Shaping an antibody against a worm glutaredoxin

The starting design is an antibody Fv that sits against a helical stretch near the C-terminus of a glutaredoxin domain-containing protein from Caenorhabditis elegans. Its heavy chain (HC) and light chain (LC) both reach the target. All structures and binding changes here are computed, and none has been measured.

Target sequence: MGGVTSKVNVDVVQEQVKKDPVVMYTKTSCTFCNRAKDLFSDVRVAYKEVNLDTLKASQPDDYLGIVNGLVYTTRQTSVPQIFVCGRFIGGYTELDALRNSGHLFEAIAQCTGENSPKE

Starting design: VH: QVQLVQSGAEVKKPGASVKVSCKASGYTFTDYYINWVRQATGQGLEWMGGMNPKDGLTGYAQKFQGRVTMTTNTAISTAYMELSSLRSEDTAVYYCVRYEEKRGSGGVYTISGPWGQGTLVTVSS VL: QSVLTQPPSASGTPGQRVTISCSGSSSNIEILTVSWYQQLPGTAPKLLIYSNNKRPSGVPDRFSGSKSGTSASLAIGGLQSEDEADYYCAALVKTGKITKVFGGGTRLTVL

Predicted starting complex, target first:
């Protein structure tokens, strides 16, 4: 229970990350965000981008609650923050290590339509 | 015939390093990932990490980050795993294993194999 | 000690069906795509099951795999004396960073 200025919208974040098989939170001018986008392009995996700078500009009243909800969920403030099937898997470093060892599709196959058995 | 042949057994003292080789034959070396897995005597299997020989990029298990280095020499189709600052609990058989990620009509498959024959590394005082 | 728990041993008689389980060691551990390996004494592991339930070429259809929620199972029907081996599950797990983990292994004895 908090006032308007202390809002933490964990439920909003959880709803966002479940809408698409892969959801990535980013900022403008983020080098590792661009590398993660290149990685997903190279392996032909679609993702939903939630750019936090765009969110701050377009939805200023909701921004803080969503950012606080994201940090509460992941315990991280750095971007990118990557969710697969509603589950936080990490940032670019974690994604890249899975790709380089040949385990990326084990991580993303459960809910992506092109990469897993149909549900 | 696809084959991975590893270097011979090694005996090391604590604090030393070991470098195990894994020579591949019967396939295009740069088309497949190489992973490394170890097994302490009478115990289970433990994933150490892997790499893509095509670009030399690696992904290590967190437990080994900072102590393990995986490299290749593509001219001779050989992968290497080097483990530094050895301790007695590093005594194990070390395996290289080929991994393939394959896209097909039935989805994406991760297929391992073959495995190398294993290299016993013994760390003792 | 593995985050993937298997029974340490299993047994059966020739012709019987035996199952070997694999699950996260606590309720907050989630297992993703599962594979199973057979290790005969003195040999390297051999892949039996990939992608939860698929068999590579050359593996008899009496070996089958399944996955439900946070657990997976290997079933061996028509048990034969040559099935006496160690069996390992493997999966990606997340307890912090995502990583590849093998289960502790199950020693199968054919009585």
């Amino acid at each position: 229970m908090g006032g308007v200025t202390s809002k933490v919208n964990v439920d909003v974040v959880q709803e966002q990350v479940k809408k698409d098989p892969v959801v990535m939170y980013t900022k403008t001018s983020c080098t590792f965000c661009n590398r993660a986008k290149d990685l997903f392009s190279d392996v032909r995996v679609a993702y939903k981008e939630v750019n936090l700078d765009t969110l701050k500009a377009s939805q200023p009243d909701d921004y803080l609650g969503i950012v606080n909800g994201l940090v509460y969920t992941t315990r991280q403030t750095s971007v990118p923050q990557i969710f697969v099937c509603g589950r936080f898997i990490g940032g670019y470093t974690e994604l890249d290590a899975l790709r380089n060892s040949g385990h990326l599709f084990e991580a993303i196959a459960q809910c992506t339509g092109e990469n897993s058995p149909k549900e | 015939q696809v084959q991975l042949v590893q270097s011979g057994a090694e005996v090391k003292k604590p604090g030393a390093s070991v470098k195990v080789s894994c020579k591949a034959s019967g396939y295009t070396f740069t088309d497949y990932y190489i992973n490394w897995v170890r097994q302490a005597t009478g115990q289970g299997l433990e994933w150490m990490g892997g790499m893509n020989p095509k670009d030399g990029l690696t992904g290590y298990a967190q437990k080994f980050q900072g102590r393990v280095t995986m490299t290749t020499n593509t001219a001779i189709s050989t992968a290497y795993m080097e483990l530094s600052s050895l301790r007695s609990e590093d005594t194990a058989v070390y395996y290289c294993v080929r991994y393939e990620e394959k896209r097909g009509s039935g989805g994406v498959y991760t297929i391992s194999g073959p495995w190398g024959q294993g290299t016993l590394v013994t760390v003792s005082s | 000690q593995s985050v993937l728990t298997q029974p340490p041993s299993a047994s059966g008689t020739p012709g019987q069906r035996v199952t070997i389980s694999c699950s996260g060691s606590s309720s907050n551990i989630e297992i993703l795509t599962v594979s199973w390996y057979q290790q005969l004494p003195g040999t390297a592991p051999k892949l039996l099951i990939y992608s939860n339930n698929k068999r590579p070429s050359g593996v008899p259809d009496r070996f089958s795999g399944s996955k439900s929620g946070t657990s997976a199972s290997l079933a061996i029907g028509g048990l034969q004396s040559e099935d006496e081996a160690d069996y390992y599950c493997a999966a990606l797990v997340k307890t912090g960073k995502i990583t590849k983990v093998f289960g502790g292994g199950t020693r199968l004895t054919v009585l």

Numbering is sequential along each chain, with no antibody numbering scheme. HC Tyr33, Asn35, Asn52 and Thr58 meet target residues Asn100 to His103, while the third HC loop lies against target Phe105. LC Leu92 touches target His103, Glu106 and Ala107, and LC Lys100 forms a salt bridge with that glutamate. Each variant is compared with the parent sequence, meaning the best design so far.

What's the predicted binding outcome of swapping HC aspartate 55 to tyrosine, leucine 57 to lysine and glycine 113 to aspartate? An improvement. HC Tyr55 grazes target Asp42, Lys57 rests against target Asn100 as the leucine did, and HC position 113 still makes no lasting contact. Elsewhere, the third HC loop gains hydrogen bonds to the backbone of target Arg44 and Glu114. A less negative second HC loop may suit the acidic target residues nearby, but no swap is tested alone. All three carry forward.

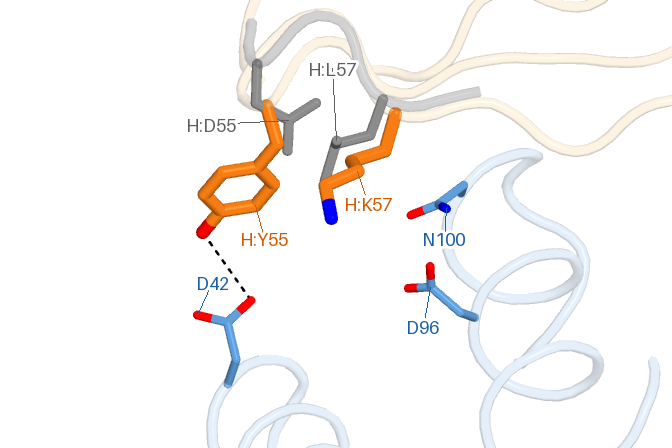
HC leucine 57 to lysine and aspartate 55 to tyrosine, with old side chains gray, new ones orange, and target Asp42, Asp96 and Asn100 blue. The close-ups each come from a single predicted structure, whose polar contacts are dashed; the discussion ignores those that don't recur across predictions.

What is the expected binding outcome of LC leucine 32 to glutamine? Probably improved binding. In the first LC loop, leucine simply leans on target Ala107. Glutamine keeps that contact and adds a hydrogen bond to the alanine's backbone, suggesting that this spot rewards a polar tip. The swap joins the parent sequence.

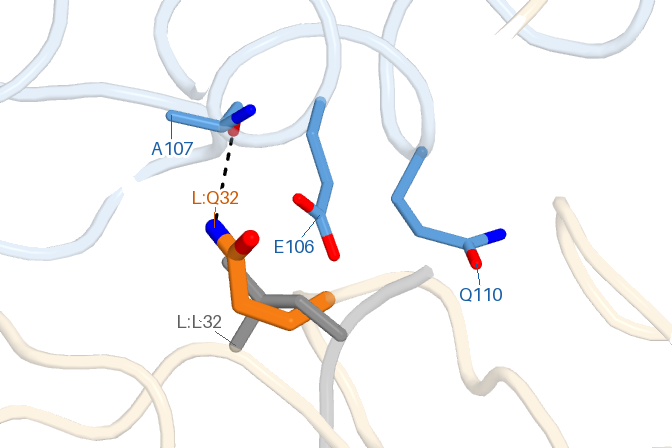
LC leucine 32 to glutamine, beside target Glu106, Ala107 and Gln110.

Does HC threonine 58 to isoleucine make this binder stickier to the target? No, it is predicted to be far less sticky. The threonine, in the second HC loop, hydrogen-bonds to target Asn100 through its backbone, and the variant cannot be placed reliably on the target. Isoleucine has the same backbone, so that contact alone does not explain the drop.

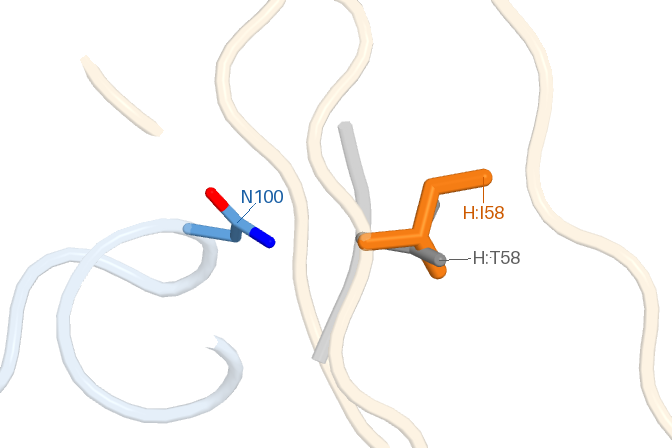
HC threonine 58 to isoleucine, overlaid on the parent's pose near target Asn100.

Are HC glutamate 101 to leucine, arginine 103 to isoleucine and valine 108 to histidine tolerated without loss of affinity? No, predicted affinity falls sharply, and no dependable pose emerges. All three original residues touch target Phe105. HC Glu101 also hydrogen-bonds to the target backbone from His103 to Glu106, and HC Arg103 to that of Val43 and Arg44. Hydrocarbon side chains cannot make these bonds, which plausibly contributes.

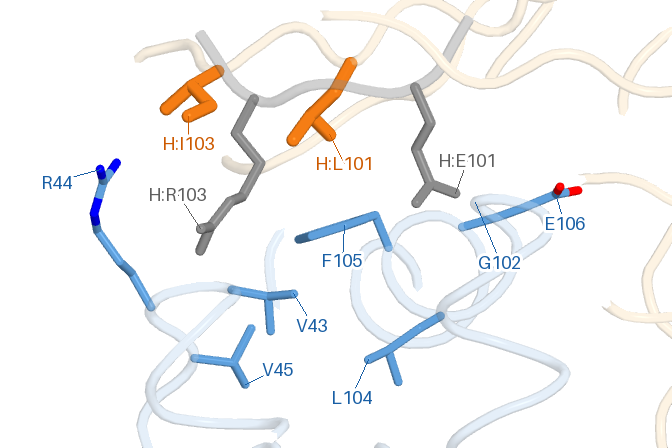
HC glutamate 101 to leucine and arginine 103 to isoleucine, with target Val43, Arg44, Leu104 and Phe105.

Which bin fits LC proline 56 to alanine: stronger binder, weaker binder or no change? Essentially no change is predicted. Neither residue makes steady contact from this spot in the second LC loop, and only small rearrangements occur elsewhere. The parent sequence keeps its proline.

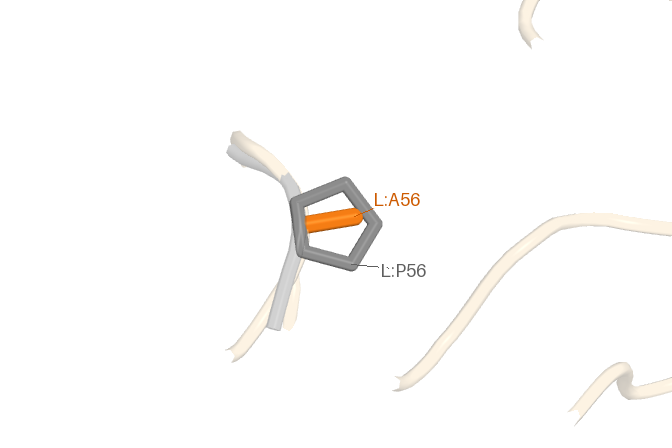
LC proline 56 to alanine, with no target residue near enough to draw.

What's the computed outcome of HC lysine 57 to glutamate with arginine 103 to histidine? A large reduction in binding, with no trustworthy pose. Histidine may be too short to reach the backbone of target Val43 and Arg44, while glutamate reverses the charge beside target Asn100. Either swap or both could be responsible.

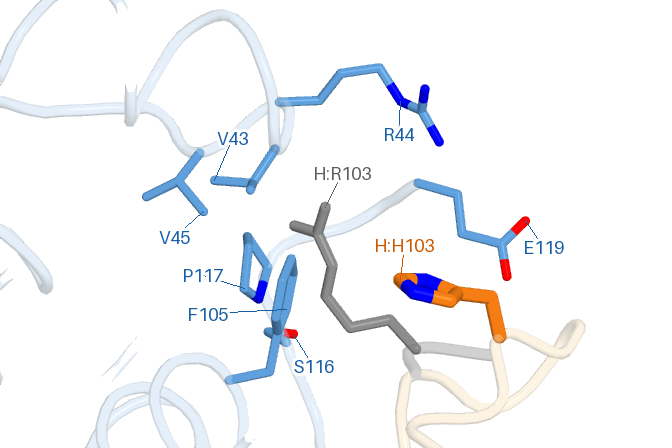
HC arginine 103 to histidine, among target Val43, Arg44, Phe105, Ser116 and Pro117.

What should we expect from HC methionine 51 to phenylalanine with LC isoleucine 98 to arginine? Probably much diminished binding, and the variant's placement is uncertain. HC Met51 only brushes target Asn100 and Ser101, whereas LC Ile98, in the third LC loop, nestles against target Ile89 and Leu98. A charge likely suits that greasy patch poorly, though the bulky phenylalanine may also matter.

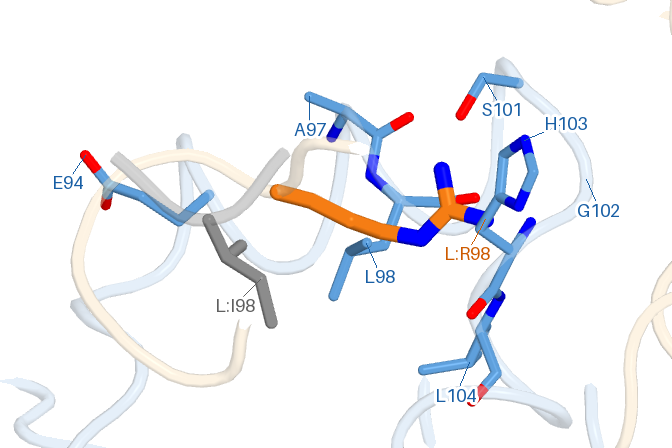
LC isoleucine 98 to arginine, overlaid on the parent's pose near target Glu94, Leu98 and His103.

Does LC threonine 33 to valine make the binder stickier? No, far less sticky in the prediction. Threonine touches target Ala109 and Gln110, while valine touches Glu106 and Gln110, and neighboring LC Gln32 loses its hold on target Ala107. The two side chains are nearly the same size, so the hydroxyl may help position this loop.

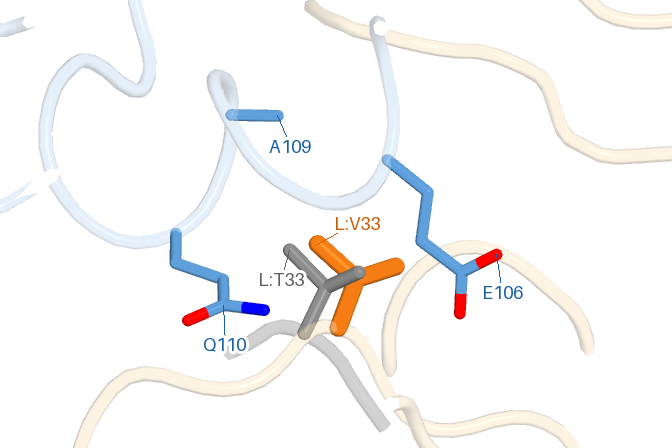
LC threonine 33 to valine, with target Glu106, Ala109 and Gln110.

Are HC glycine 106 to asparagine, HC glycine 107 to serine and LC isoleucine 98 to lysine tolerated? No, much of the predicted affinity is lost, along with any clear pose. In the parent sequence both glycines lie by target Glu114, with HC Gly107 bonding backbone to backbone. The lysine again puts a charge where target Ile89 and Leu98 had a nonpolar partner, a suggestive repeat that still does not isolate the cause.

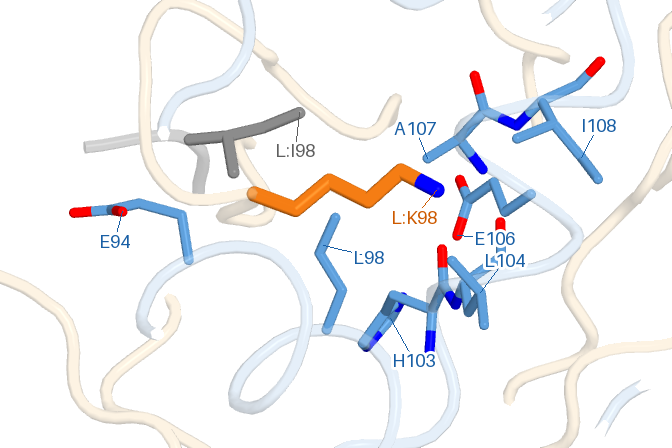
LC isoleucine 98 to lysine, overlaid on the parent's pose near target Glu94, Leu98 and Leu104.

Do HC glycine 104 to serine and LC serine 26 to lysine give a stronger binder, a weaker binder or no change? No real change is expected. The old residues merely skim target Ser116 and Arg87, respectively, and the new ones make no lasting contact. LC Lys97 gains a salt bridge to target Glu94 without evident benefit, and the parent sequence stands.

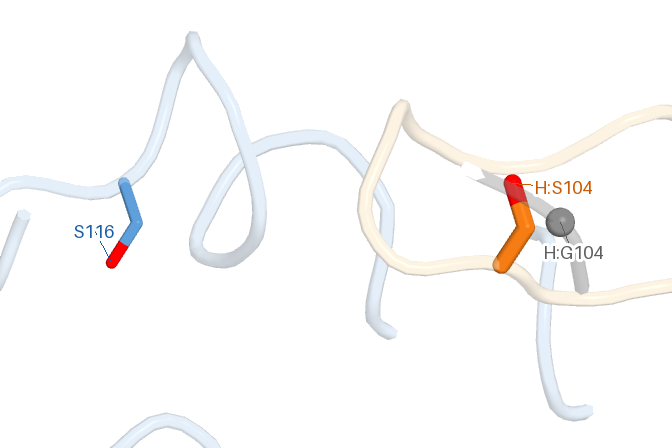
HC glycine 104 to serine, near target Ser116.

What's the predicted binding outcome of HC glycine 107 to serine with valine 108 to leucine? An improvement. Valine touches target Phe105 and Ala109, while the longer leucine reaches Phe105, Ile108 and Thr112 and bonds to that threonine through its backbone. HC Ser107 gives up the backbone bond to target Glu114, but HC Gly106 gains one to target Gly113. Fuller nonpolar packing is a plausible reason, although the swaps are not separated. Both carry forward.

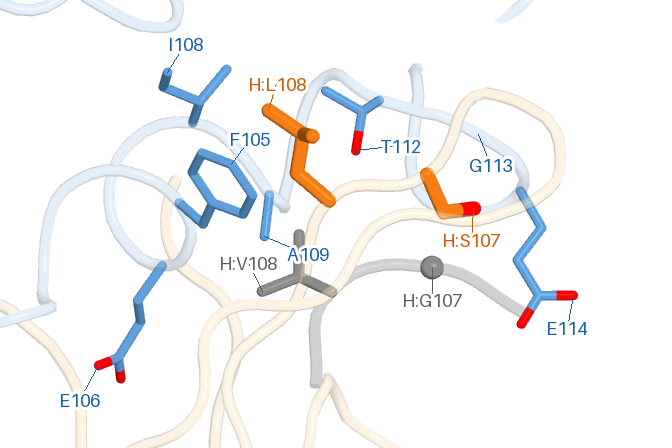
HC valine 108 to leucine and glycine 107 to serine, with target Phe105, Ile108, Thr112, Gly113 and Glu114.

What is the expected binding outcome of HC arginine 103 to proline? Probably diminished binding. Proline still touches target Phe105 but loses the hydrogen bonds to the backbone of target Val43 and Arg44. Arginine's reach and hydrogen bonding seem worth the like charge close to Arg44, though proline may also distort the loop.

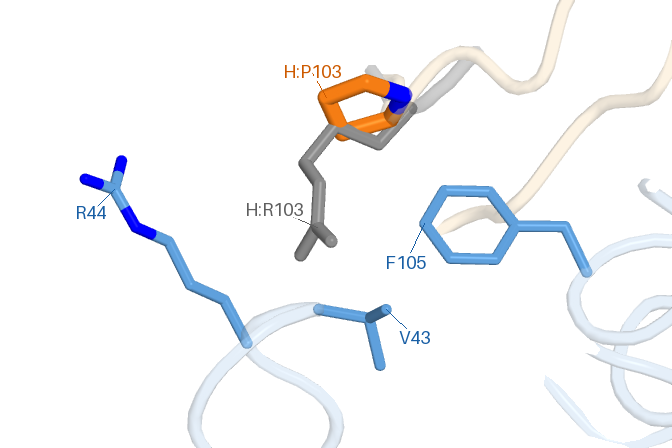
HC arginine 103 to proline, with target Val43, Arg44 and Phe105.

Do HC asparagine 52 to tyrosine, HC tyrosine 99 to phenylalanine and LC leucine 92 to arginine make the binder stickier? No, it is modeled as far less sticky, without a settled pose. HC Asn52 shares a backbone bond with target Asn100, and HC Tyr99 and LC Leu92 both press on target His103. Added bulk or charge may crowd this central region, but the blame cannot be divided.

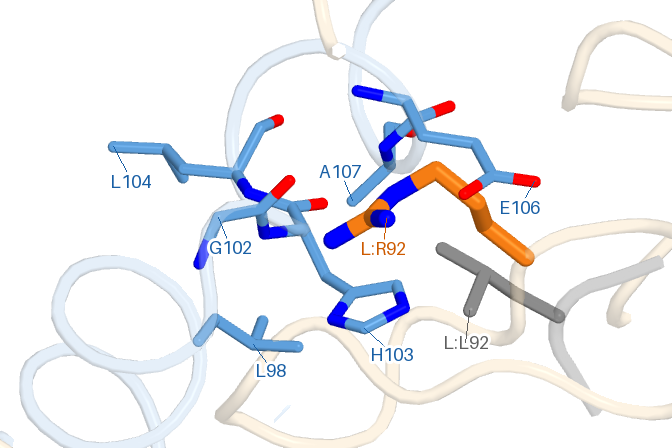
LC leucine 92 to arginine, overlaid on the parent's pose near target His103, Glu106 and Ala107.

Are HC lysine 57 to leucine, HC serine 107 to glycine and LC threonine 33 to glycine tolerated without loss of affinity? No, computed affinity drops steeply, and the docking is unclear. The HC swaps restore residues that earlier designs accommodated near target Asn100 and Glu114. Suspicion therefore falls, without proof, on removing the LC side chain that meets target Ala109 and Gln110.

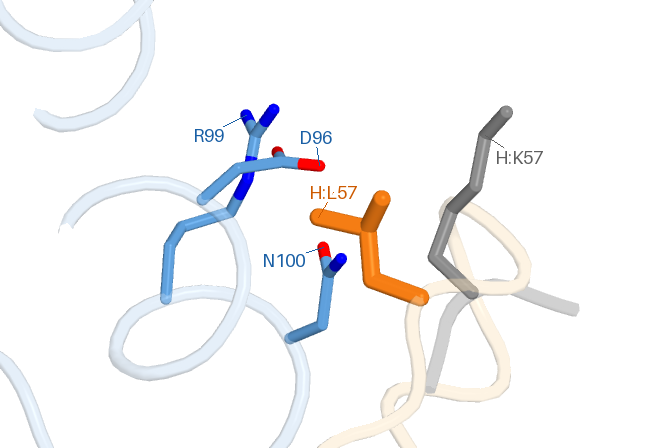
HC lysine 57 to leucine, overlaid on the parent's pose near target Asp96, Arg99 and Asn100.

Where does HC glycine 50 to valine belong: stronger, weaker or unchanged? It is predicted to be a much weaker binder, with no reliable placement. The glycine sits in glancing contact with target Asn100 and Ser101, so there may be no room for a branched side chain.

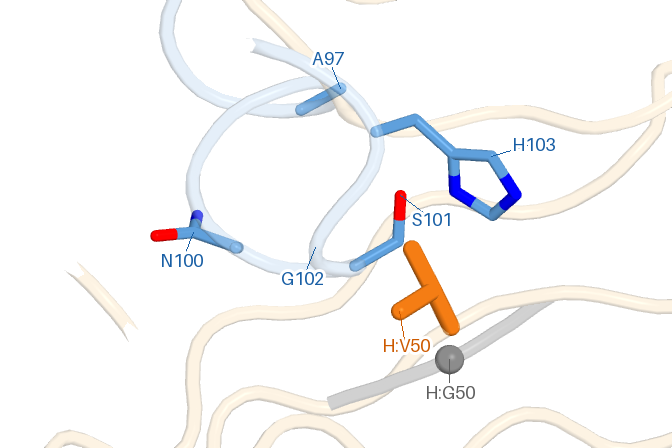
HC glycine 50 to valine, overlaid on the parent's pose near target Asn100, Ser101 and His103.

What's the modeled outcome of HC glutamate 101 to glutamine with threonine 110 to serine? A large reduction in binding. Serine keeps the hydrogen bond to the backbone of target Glu106. Glutamine still touches target Gly102 and Phe105 but loses the bonds to the backbone of Leu104 and Phe105. Backbone NH groups at the start of a helix welcome a negative charge, making the glutamate the likelier cause, although it is not swapped alone.

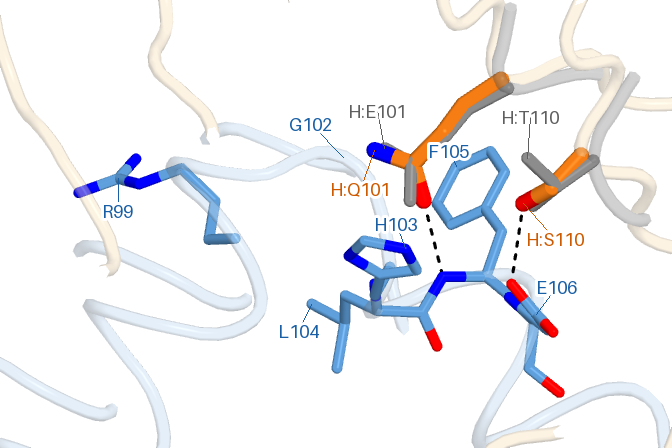
HC glutamate 101 to glutamine and threonine 110 to serine, with target Gly102, Leu104, Phe105 and Glu106.

The best design overall carries HC Tyr55, Lys57, Ser107, Leu108 and Asp113, together with LC Gln32. It is predicted to bind far better than the start, and its interface is modeled with confidence.

Final design: VH: QVQLVQSGAEVKKPGASVKVSCKASGYTFTDYYINWVRQATGQGLEWMGGMNPKYGKTGYAQKFQGRVTMTTNTAISTAYMELSSLRSEDTAVYYCVRYEEKRGSGSLYTISDPWGQGTLVTVSS VL: QSVLTQPPSASGTPGQRVTISCSGSSSNIEIQTVSWYQQLPGTAPKLLIYSNNKRPSGVPDRFSGSKSGTSASLAIGGLQSEDEADYYCAALVKTGKITKVFGGGTRLTVL

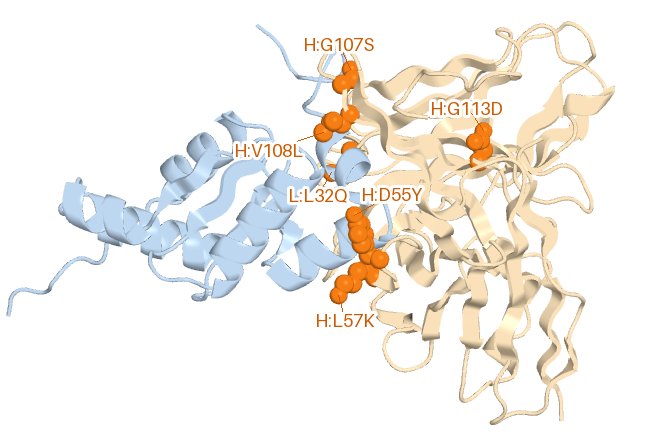
The final complex, with the target pale blue, the binder pale orange and side chains that differ from the start as orange spheres.

The predictions favor a binder that grips the target from Asn100 to Thr112 and supplies partners for its exposed backbone. That means a glutamate at HC 101 for the start of the helix, a long hydrogen-bond donor such as arginine at HC 103 for target Val43 and Arg44, and a glutamine at LC 32 for target Ala107. Combined swaps also point to nonpolar side chains: leucine at HC 108 against target Phe105 and Ile108, leucine at LC 92 by target His103, and isoleucine at LC 98 on target Ile89 and Leu98.

The predictions also favor keeping glycine at HC 50 and threonine at HC 58 and LC 33, where even modest hydrophobic replacements are costly. They argue against putting positive charge into the nonpolar LC contacts or stripping hydrogen bonds from the third HC loop, while the swaps tried at the fringe, at LC 26, LC 56 and HC 104, make little difference.